Minibinder design against an archaeal PRC-barrel protein

The target is a PRC-barrel domain-containing protein from Archaea, possibly just one domain of it.

Target sequence: MKELRHKSLPFEKTIEIRKILGKEVLTRGGKKLGSVKSIQIDPEDLTVEGIVVDTGLFEANHYIDKNYIKQISQQAVMLKVDPVSEYVGLDVLDSTGAKIGKVKSVNRSRNTNNLISITVEGRKVGGEMMFTSDYIDAVGDSIMLKEKFAKT

Starting binder, the first template: MPMTVEEKVERLKEELRLLYPDYEVEVKTVERPDGDYAIFRLRDPATGRRLYFFIHLDSADDFIEWLRELRRERQ

Structure prediction before any mutation:
Amino acid sequence: MKELRHKSLPFEKTIEIRKILGKEVLTRGGKKLGSVKSIQIDPEDLTVEGIVVDTGLFEANHYIDKNYIKQISQQAVMLKVDPVSEYVGLDVLDSTGAKIGKVKSVNRSRNTNNLISITVEGRKVGGEMMFTSDYIDAVGDSIMLKEKFAKT
Amino acid sequence: MPMTVEEKVERLKEELRLLYPDYEVEVKTVERPDGDYAIFRLRDPATGRRLYFFIHLDSADDFIEWLRELRRERQ
Repeated sequence: MKELRHKSLPFEKTIEIRKILGKEVLTRGGKKLGSVKSIQIDPEDLTVEGIVVDTGLFEANHYIDKNYIKQISQQAVMLKVDPVSEYVGLDVLDSTGAKIGKVKSVNRSRNTNNLISITVEGRKVGGEMMFTSDYIDAVGDSIMLKEKFAKT
Repeated sequence: MPMTVEEKVERLKEELRLLYPDYEVEVKTVERPDGDYAIFRLRDPATGRRLYFFIHLDSADDFIEWLRELRRERQ
């Protein structure tokens, strides 16, 4: 409505950076991803570009672009998505339900949630396997692949 | 202009050889109702380490770019 005519201080529509730091970050599904470690600001237009989340696990930092942020409430930063990094540690099953390993890591486009591939490690397969994302049939408590795995 | 299956496989093979220059590379193409797949089996003859790449060829261009990015990060 009126942009600069409302003279109230912007504090009513803004939040201090120090109050965002350390906030819990929740996925779209409501799972705790971690806490806000830092906020990235575009120095030319002075807008928030994204946040860095400390997951407390094996990953040092997880950058989340502002476009994946639904809102910042008093309790939490809420995301629009479930990050693909949550696939790490899930069992991987072939199309017949046979377990071939666990997700060791996810490979995504830098600074995005666009999954390129998963890296799977399993003792019975004798090595690392990498599957492009379109090889995945379903994700739930485990990852189901579209194909029966055939060794060698 | 879109690449053929054979061109995609050759481009993928080239990128994998650049990333893993000492690995032996074997490739097999698998035809399915939802498109063609390439299965690359890489073996390091010095250590016996094996790497398997299961690639839906509709994703070949995206995967090639990711391999190039990975190679740049190693340098």

All structures and effects on binding described here are computer predictions, and none has been confirmed by experiment.

Candidate 1 combines Y37F and E69Q, and predicted binding is about unchanged. Y37, in the binder's second strand, lies against target Y135, while E69, in its second helix, has no stable partner. Phenylalanine keeps the ring and drops the hydroxyl, but the candidate's placement is too uncertain to show whether the contact survives. The template stays.

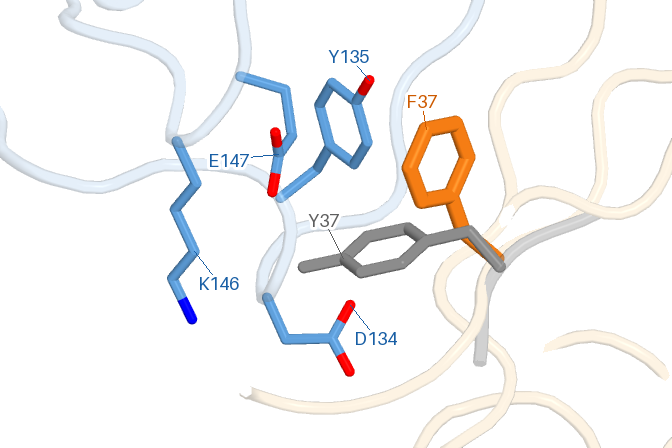
Y37F near target Y135 and E147, with the old side chain gray, the new one orange and target residues blue. Here and below, any dashes link polar atoms that lie close in one sampled model; a bond that most other predictions lack is treated as absent in the text.

Candidate 2 carries F54W, which leaves the modelled interaction much as it was. F54, in the binder's third strand, nestles among target M129, F131, Y135 and F149, and its backbone pairs with M130 and T132. Tryptophan retains only F131, Y135 and the bond to T132. The larger ring seems tolerated by this hydrophobic patch, but it is not adopted.

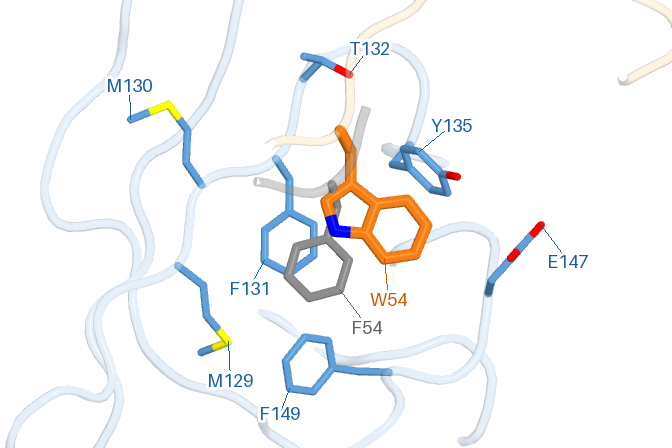
F54W with target M129, F131, Y135 and F149.

Candidate 3 pairs L51W with S59W and is predicted to weaken binding. Binder L51, in the third strand, only grazes target E128, and S59, in the following loop, hydrogen-bonds to target D134. The candidate has no reliable placement. Either tryptophan could crowd the interface, and W59 also removes a hydroxyl suited to the aspartate.

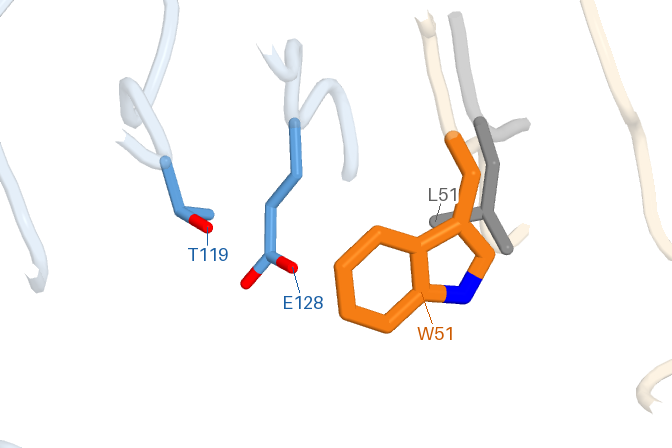
L51W with target T119 and E128.

Candidate 4 makes R32W and F63L, and the modelled interaction gets weaker. The binder's loop residue R32 forms a salt bridge with target E147, while F63, in the second helix, covers target I116, M130 and T132. The pair removes a positive charge and shrinks a hydrophobic side chain, but with the binding mode unresolved, neither can be singled out.

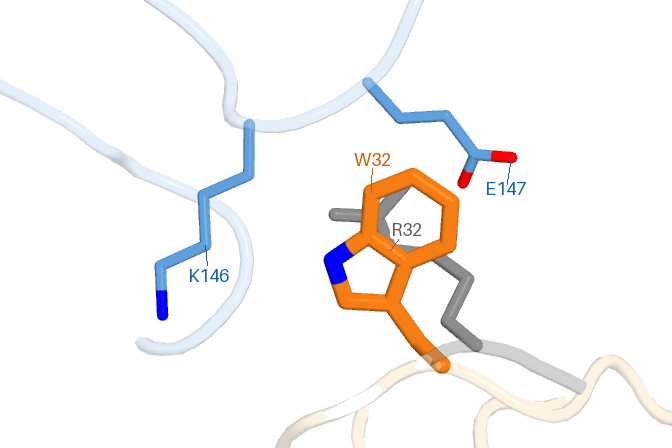
R32W beside target K146 and E147.

Candidate 5 introduces R50Y, with no clear effect on predicted binding. R50, in the binder's third strand, brushes target G126, G127 and E128. Y50 makes backbone hydrogen bonds with G126 and E128, which need no particular side chain. Binder D34 also comes near the like-charged target E147, possibly offsetting that gain. The template is unchanged.

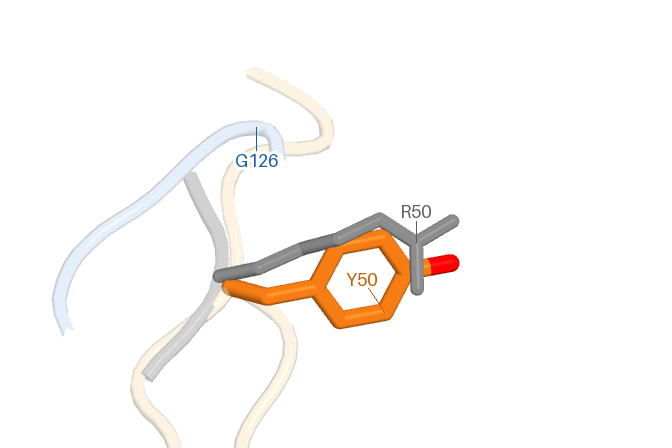
R50Y next to target G126.

Candidate 6 carries R41S, and predicted binding is weaker. From the binder's second strand, R41 reaches the target's terminal T152, resting against it and hydrogen-bonding to its backbone. Serine is probably too short to do the same, although the complex is too uncertain to confirm that this is the cause.

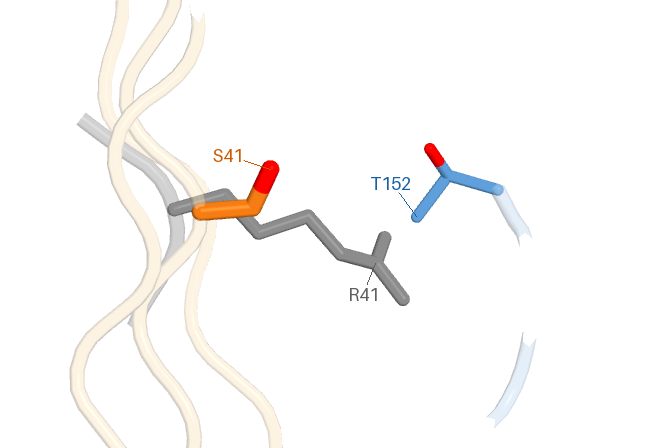
R41S with target T152.

Candidate 7 combines R32P and F53Y, and the modelled interaction holds about level. Proline gives up the salt bridge to target E147, while Y53, in the third strand, meets target M130 as F53 did. The binder shifts: its Y37 now touches E147, Y52 touches T152, and R50 pairs with the backbone of E128. These contacts may compensate for the lost bridge. Neither substitution is kept.

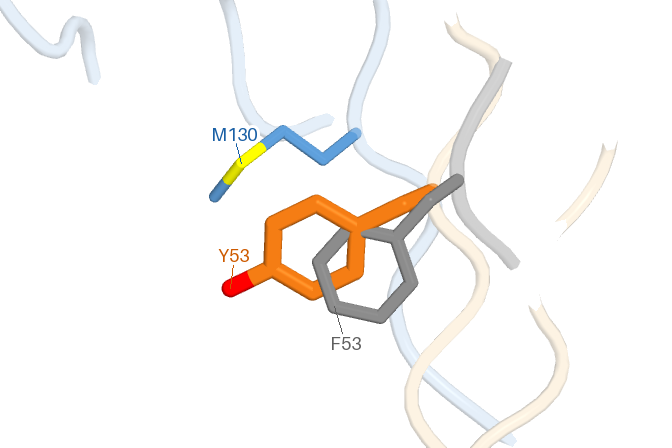
F53Y against target M130.

Candidate 8 makes R32K and Y52F, and predicted binding hardly moves. Lysine preserves the salt bridge and also lies against target E147. F52, in the third strand, keeps the tyrosine's backbone bonds to target E128 and M130 and its contact with M129, adding V125. The hydroxyl appears dispensable, and the template stays.

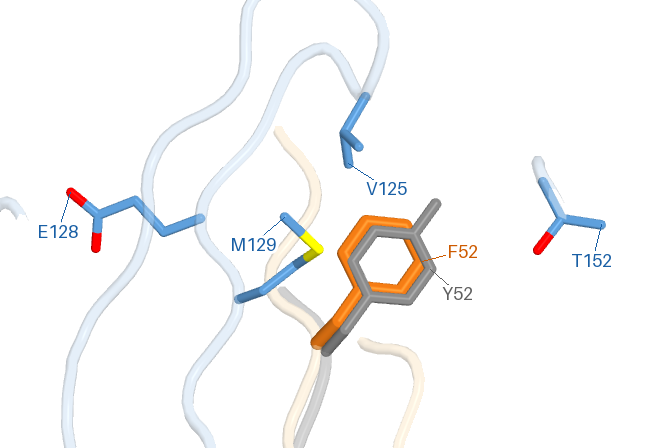
Y52F with target V125, E128 and M129.

Candidate 9 pairs R32K with R68A and is predicted to strengthen binding greatly. K32 again lies along target E147 and forms the salt bridge. Position 68, in the second helix, has no lasting target contact as either arginine or alanine. Elsewhere, binder R50 gains backbone pairing with target E128, and F63 reaches target S117. R32K brought no gain alongside Y52F, so an indirect effect of helix-favoring alanine is plausible, but neither substitution is tested alone and the contacts hardly explain so large a change. This candidate becomes the template.

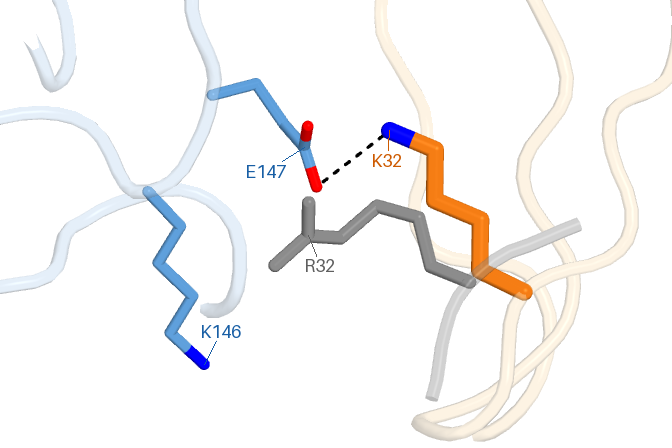
R32K beside target K146 and E147.

Candidate 10 introduces R41Y and D62Y, and the modelled interaction gets much weaker. In the template, R41 bonds to the backbone of target T152, and D62, in the second helix, sits against target I116. No dependable arrangement emerges with the tyrosines. Losing arginine would fit the R41S result, but a bulky ring at 62 could also be responsible.

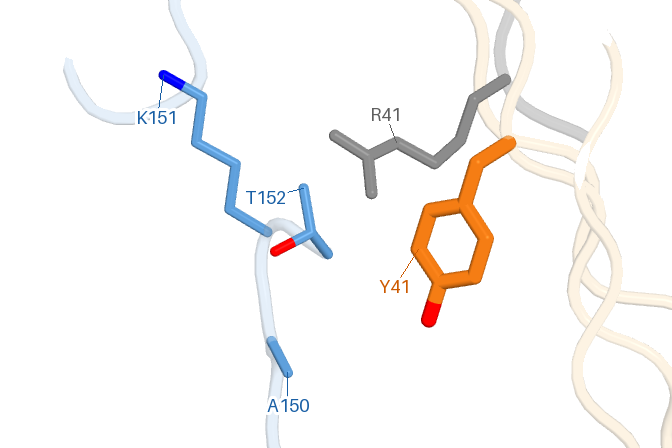
R41Y near target A150, K151 and T152.

Candidate 11 combines L51W and F54W, and predicted binding is far weaker. The light contact of L51 with target E128 and the hydrophobic cluster around F54 give way to an uncertain placement. F54W alone was neutral, whereas both candidates containing L51W lose ground. That casts suspicion on W51, though it is never isolated and the template has changed since F54W was first tried.

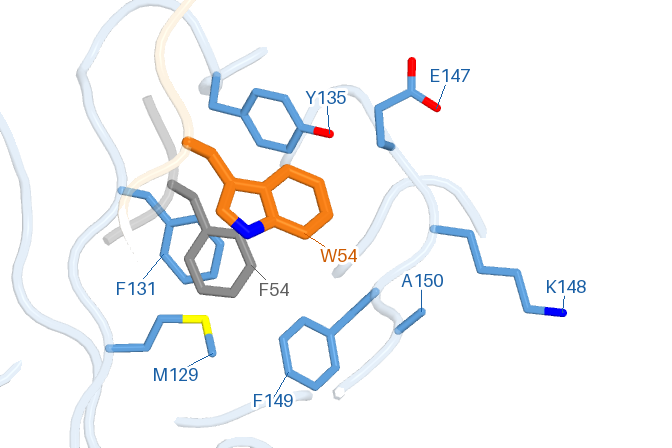
F54W among target M129, F131, Y135 and F149.

Candidate 12 carries S59Y, which is predicted to weaken binding sharply. Binder S59 hydrogen-bonds to target D134, and with tyrosine the model cannot settle on a complex. Tyrosine has a hydroxyl too, but at the end of a large ring. Together with the candidate containing S59W, this suggests that the loop has little room here.

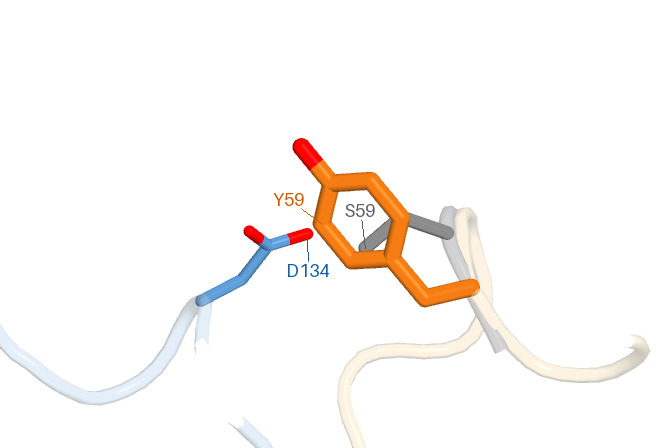
S59Y near target D134, with the variant laid onto the earlier design's pose.

Candidate 13 makes R50K, and the modelled interaction is essentially the same. Lysine keeps both the positive charge and the backbone pairing with target E128. As with R50Y, the side chain seems to matter little. Binder R41 loses its bond to target T152 at no evident cost, and the template stays.

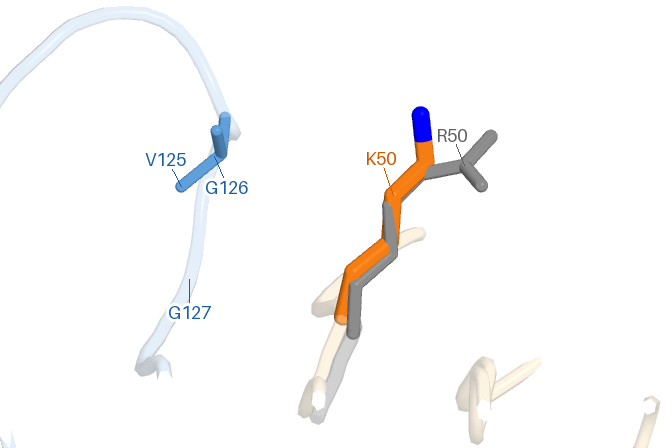
R50K with target V125, G126 and G127.

Candidate 14 pairs R50Q with F54I, and predicted binding is much weaker. Both positions pair with the target's backbone in the template, but the candidate cannot be placed with confidence. Since position 50 accepts tyrosine and lysine, F54I is the likelier cause, though this is unproven. Isoleucine may fail to fill the space among target M129, F131, Y135 and F149 as an aromatic ring does.

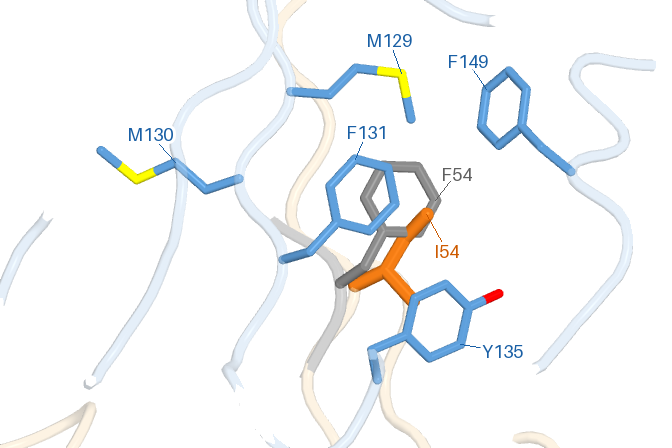
F54I among target M129, F131, Y135 and F149.

Candidate 15 introduces Y52I, and the modelled interaction gets stronger. Isoleucine loses the tyrosine's contact with target V125 but keeps M129 and the backbone bonds to E128 and M130. Nearby, binder R50 adds backbone pairing with target G126, and L51 settles against E128. A beta-branched residue favors strand geometry, which may help extend the pairing. The gain comes even though binder R49 nears the like-charged target K104 and R41 lets go of T152, so that bond alone may not explain the cost of R41S. Y52I joins the template.

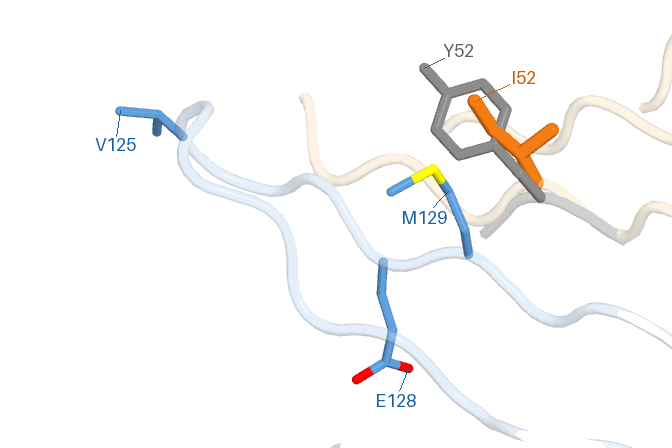
Y52I with target V125, E128 and M129.

Candidate 16 combines Y37H and F63V and is predicted to strengthen binding. Histidine stays against target Y135 and adds a hydrogen bond to it. Valine only skims target I116 and T132, where phenylalanine covered these along with S117 and M130. Binder I55 now reaches M130 and S59 reaches T132, while H56 loses a hydrogen bond to target D134 and D34 approaches that same acid. The new bond to Y135 or closer seating around the smaller valine could account for the gain, but the two cannot be separated. Both enter the template.

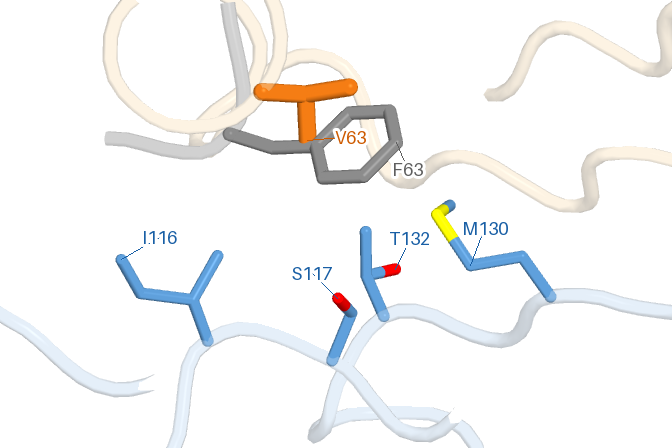
F63V with target I116, S117, M130 and T132.

Candidate 17 makes H37R and W66Y, leaving predicted binding about where it was. Arginine trades the contacts with target Y135 for salt bridges to D134 and E147, and binder D34 is no longer close to D134. In the second helix, Y66 keeps the tryptophan's contact with target N107 but loses M130. Better charge matching may balance the lost packing, and neither substitution is kept.

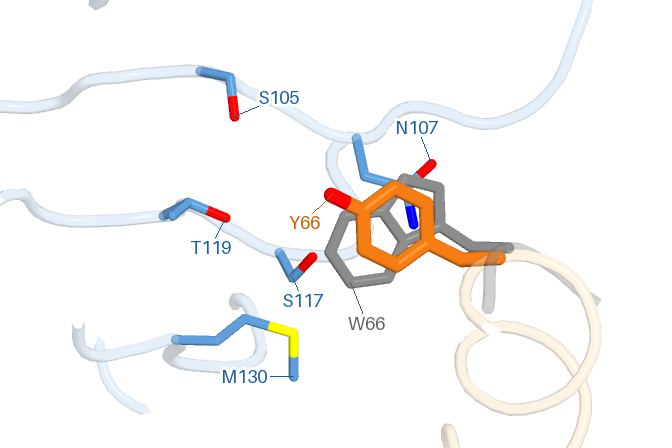
W66Y with target N107, T119 and M130.

The best design overall is candidate 16, which carries R32K, Y37H, Y52I, F63V and R68A. Its interface is modelled with confidence, and its predicted binding is far stronger than that of the starting binder.

Final sequence: MPMTVEEKVERLKEELRLLYPDYEVEVKTVEKPDGDHAIFRLRDPATGRRLIFFIHLDSADDVIEWLAELRRERQ

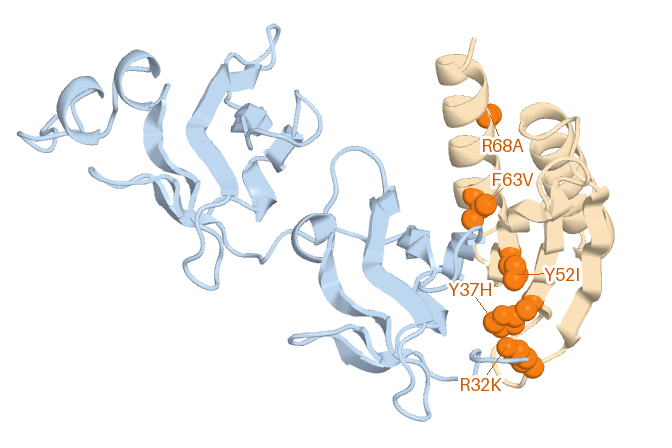
The whole final complex, with the target pale blue, the binder pale orange and side chains that differ from the start as orange spheres.

The predictions favor a binder whose third strand, at positions 50 to 56, pairs with the target's backbone at G126, E128, M130 and T132. Along that strand, they favor isoleucine at 52 against target M129 and an aromatic residue at 54 among M129, F131, Y135 and F149, while position 50 is permissive. Binder F53, I55 and W66 cover target M130, and position 63 need not be large, since valine does well there when paired with Y37H.

Around this core, the favored design has a hydrogen-bonding ring at 37 for target Y135, positive side chains at 32 and 49 for target E147 and E128, a small serine at 59, and alanine at 68, away from the target. The predictions argue against bulky aromatics at 59 and against replacing R41. Less firmly, because these appear only in pairs, they also disfavor tryptophan at 51 and isoleucine at 54.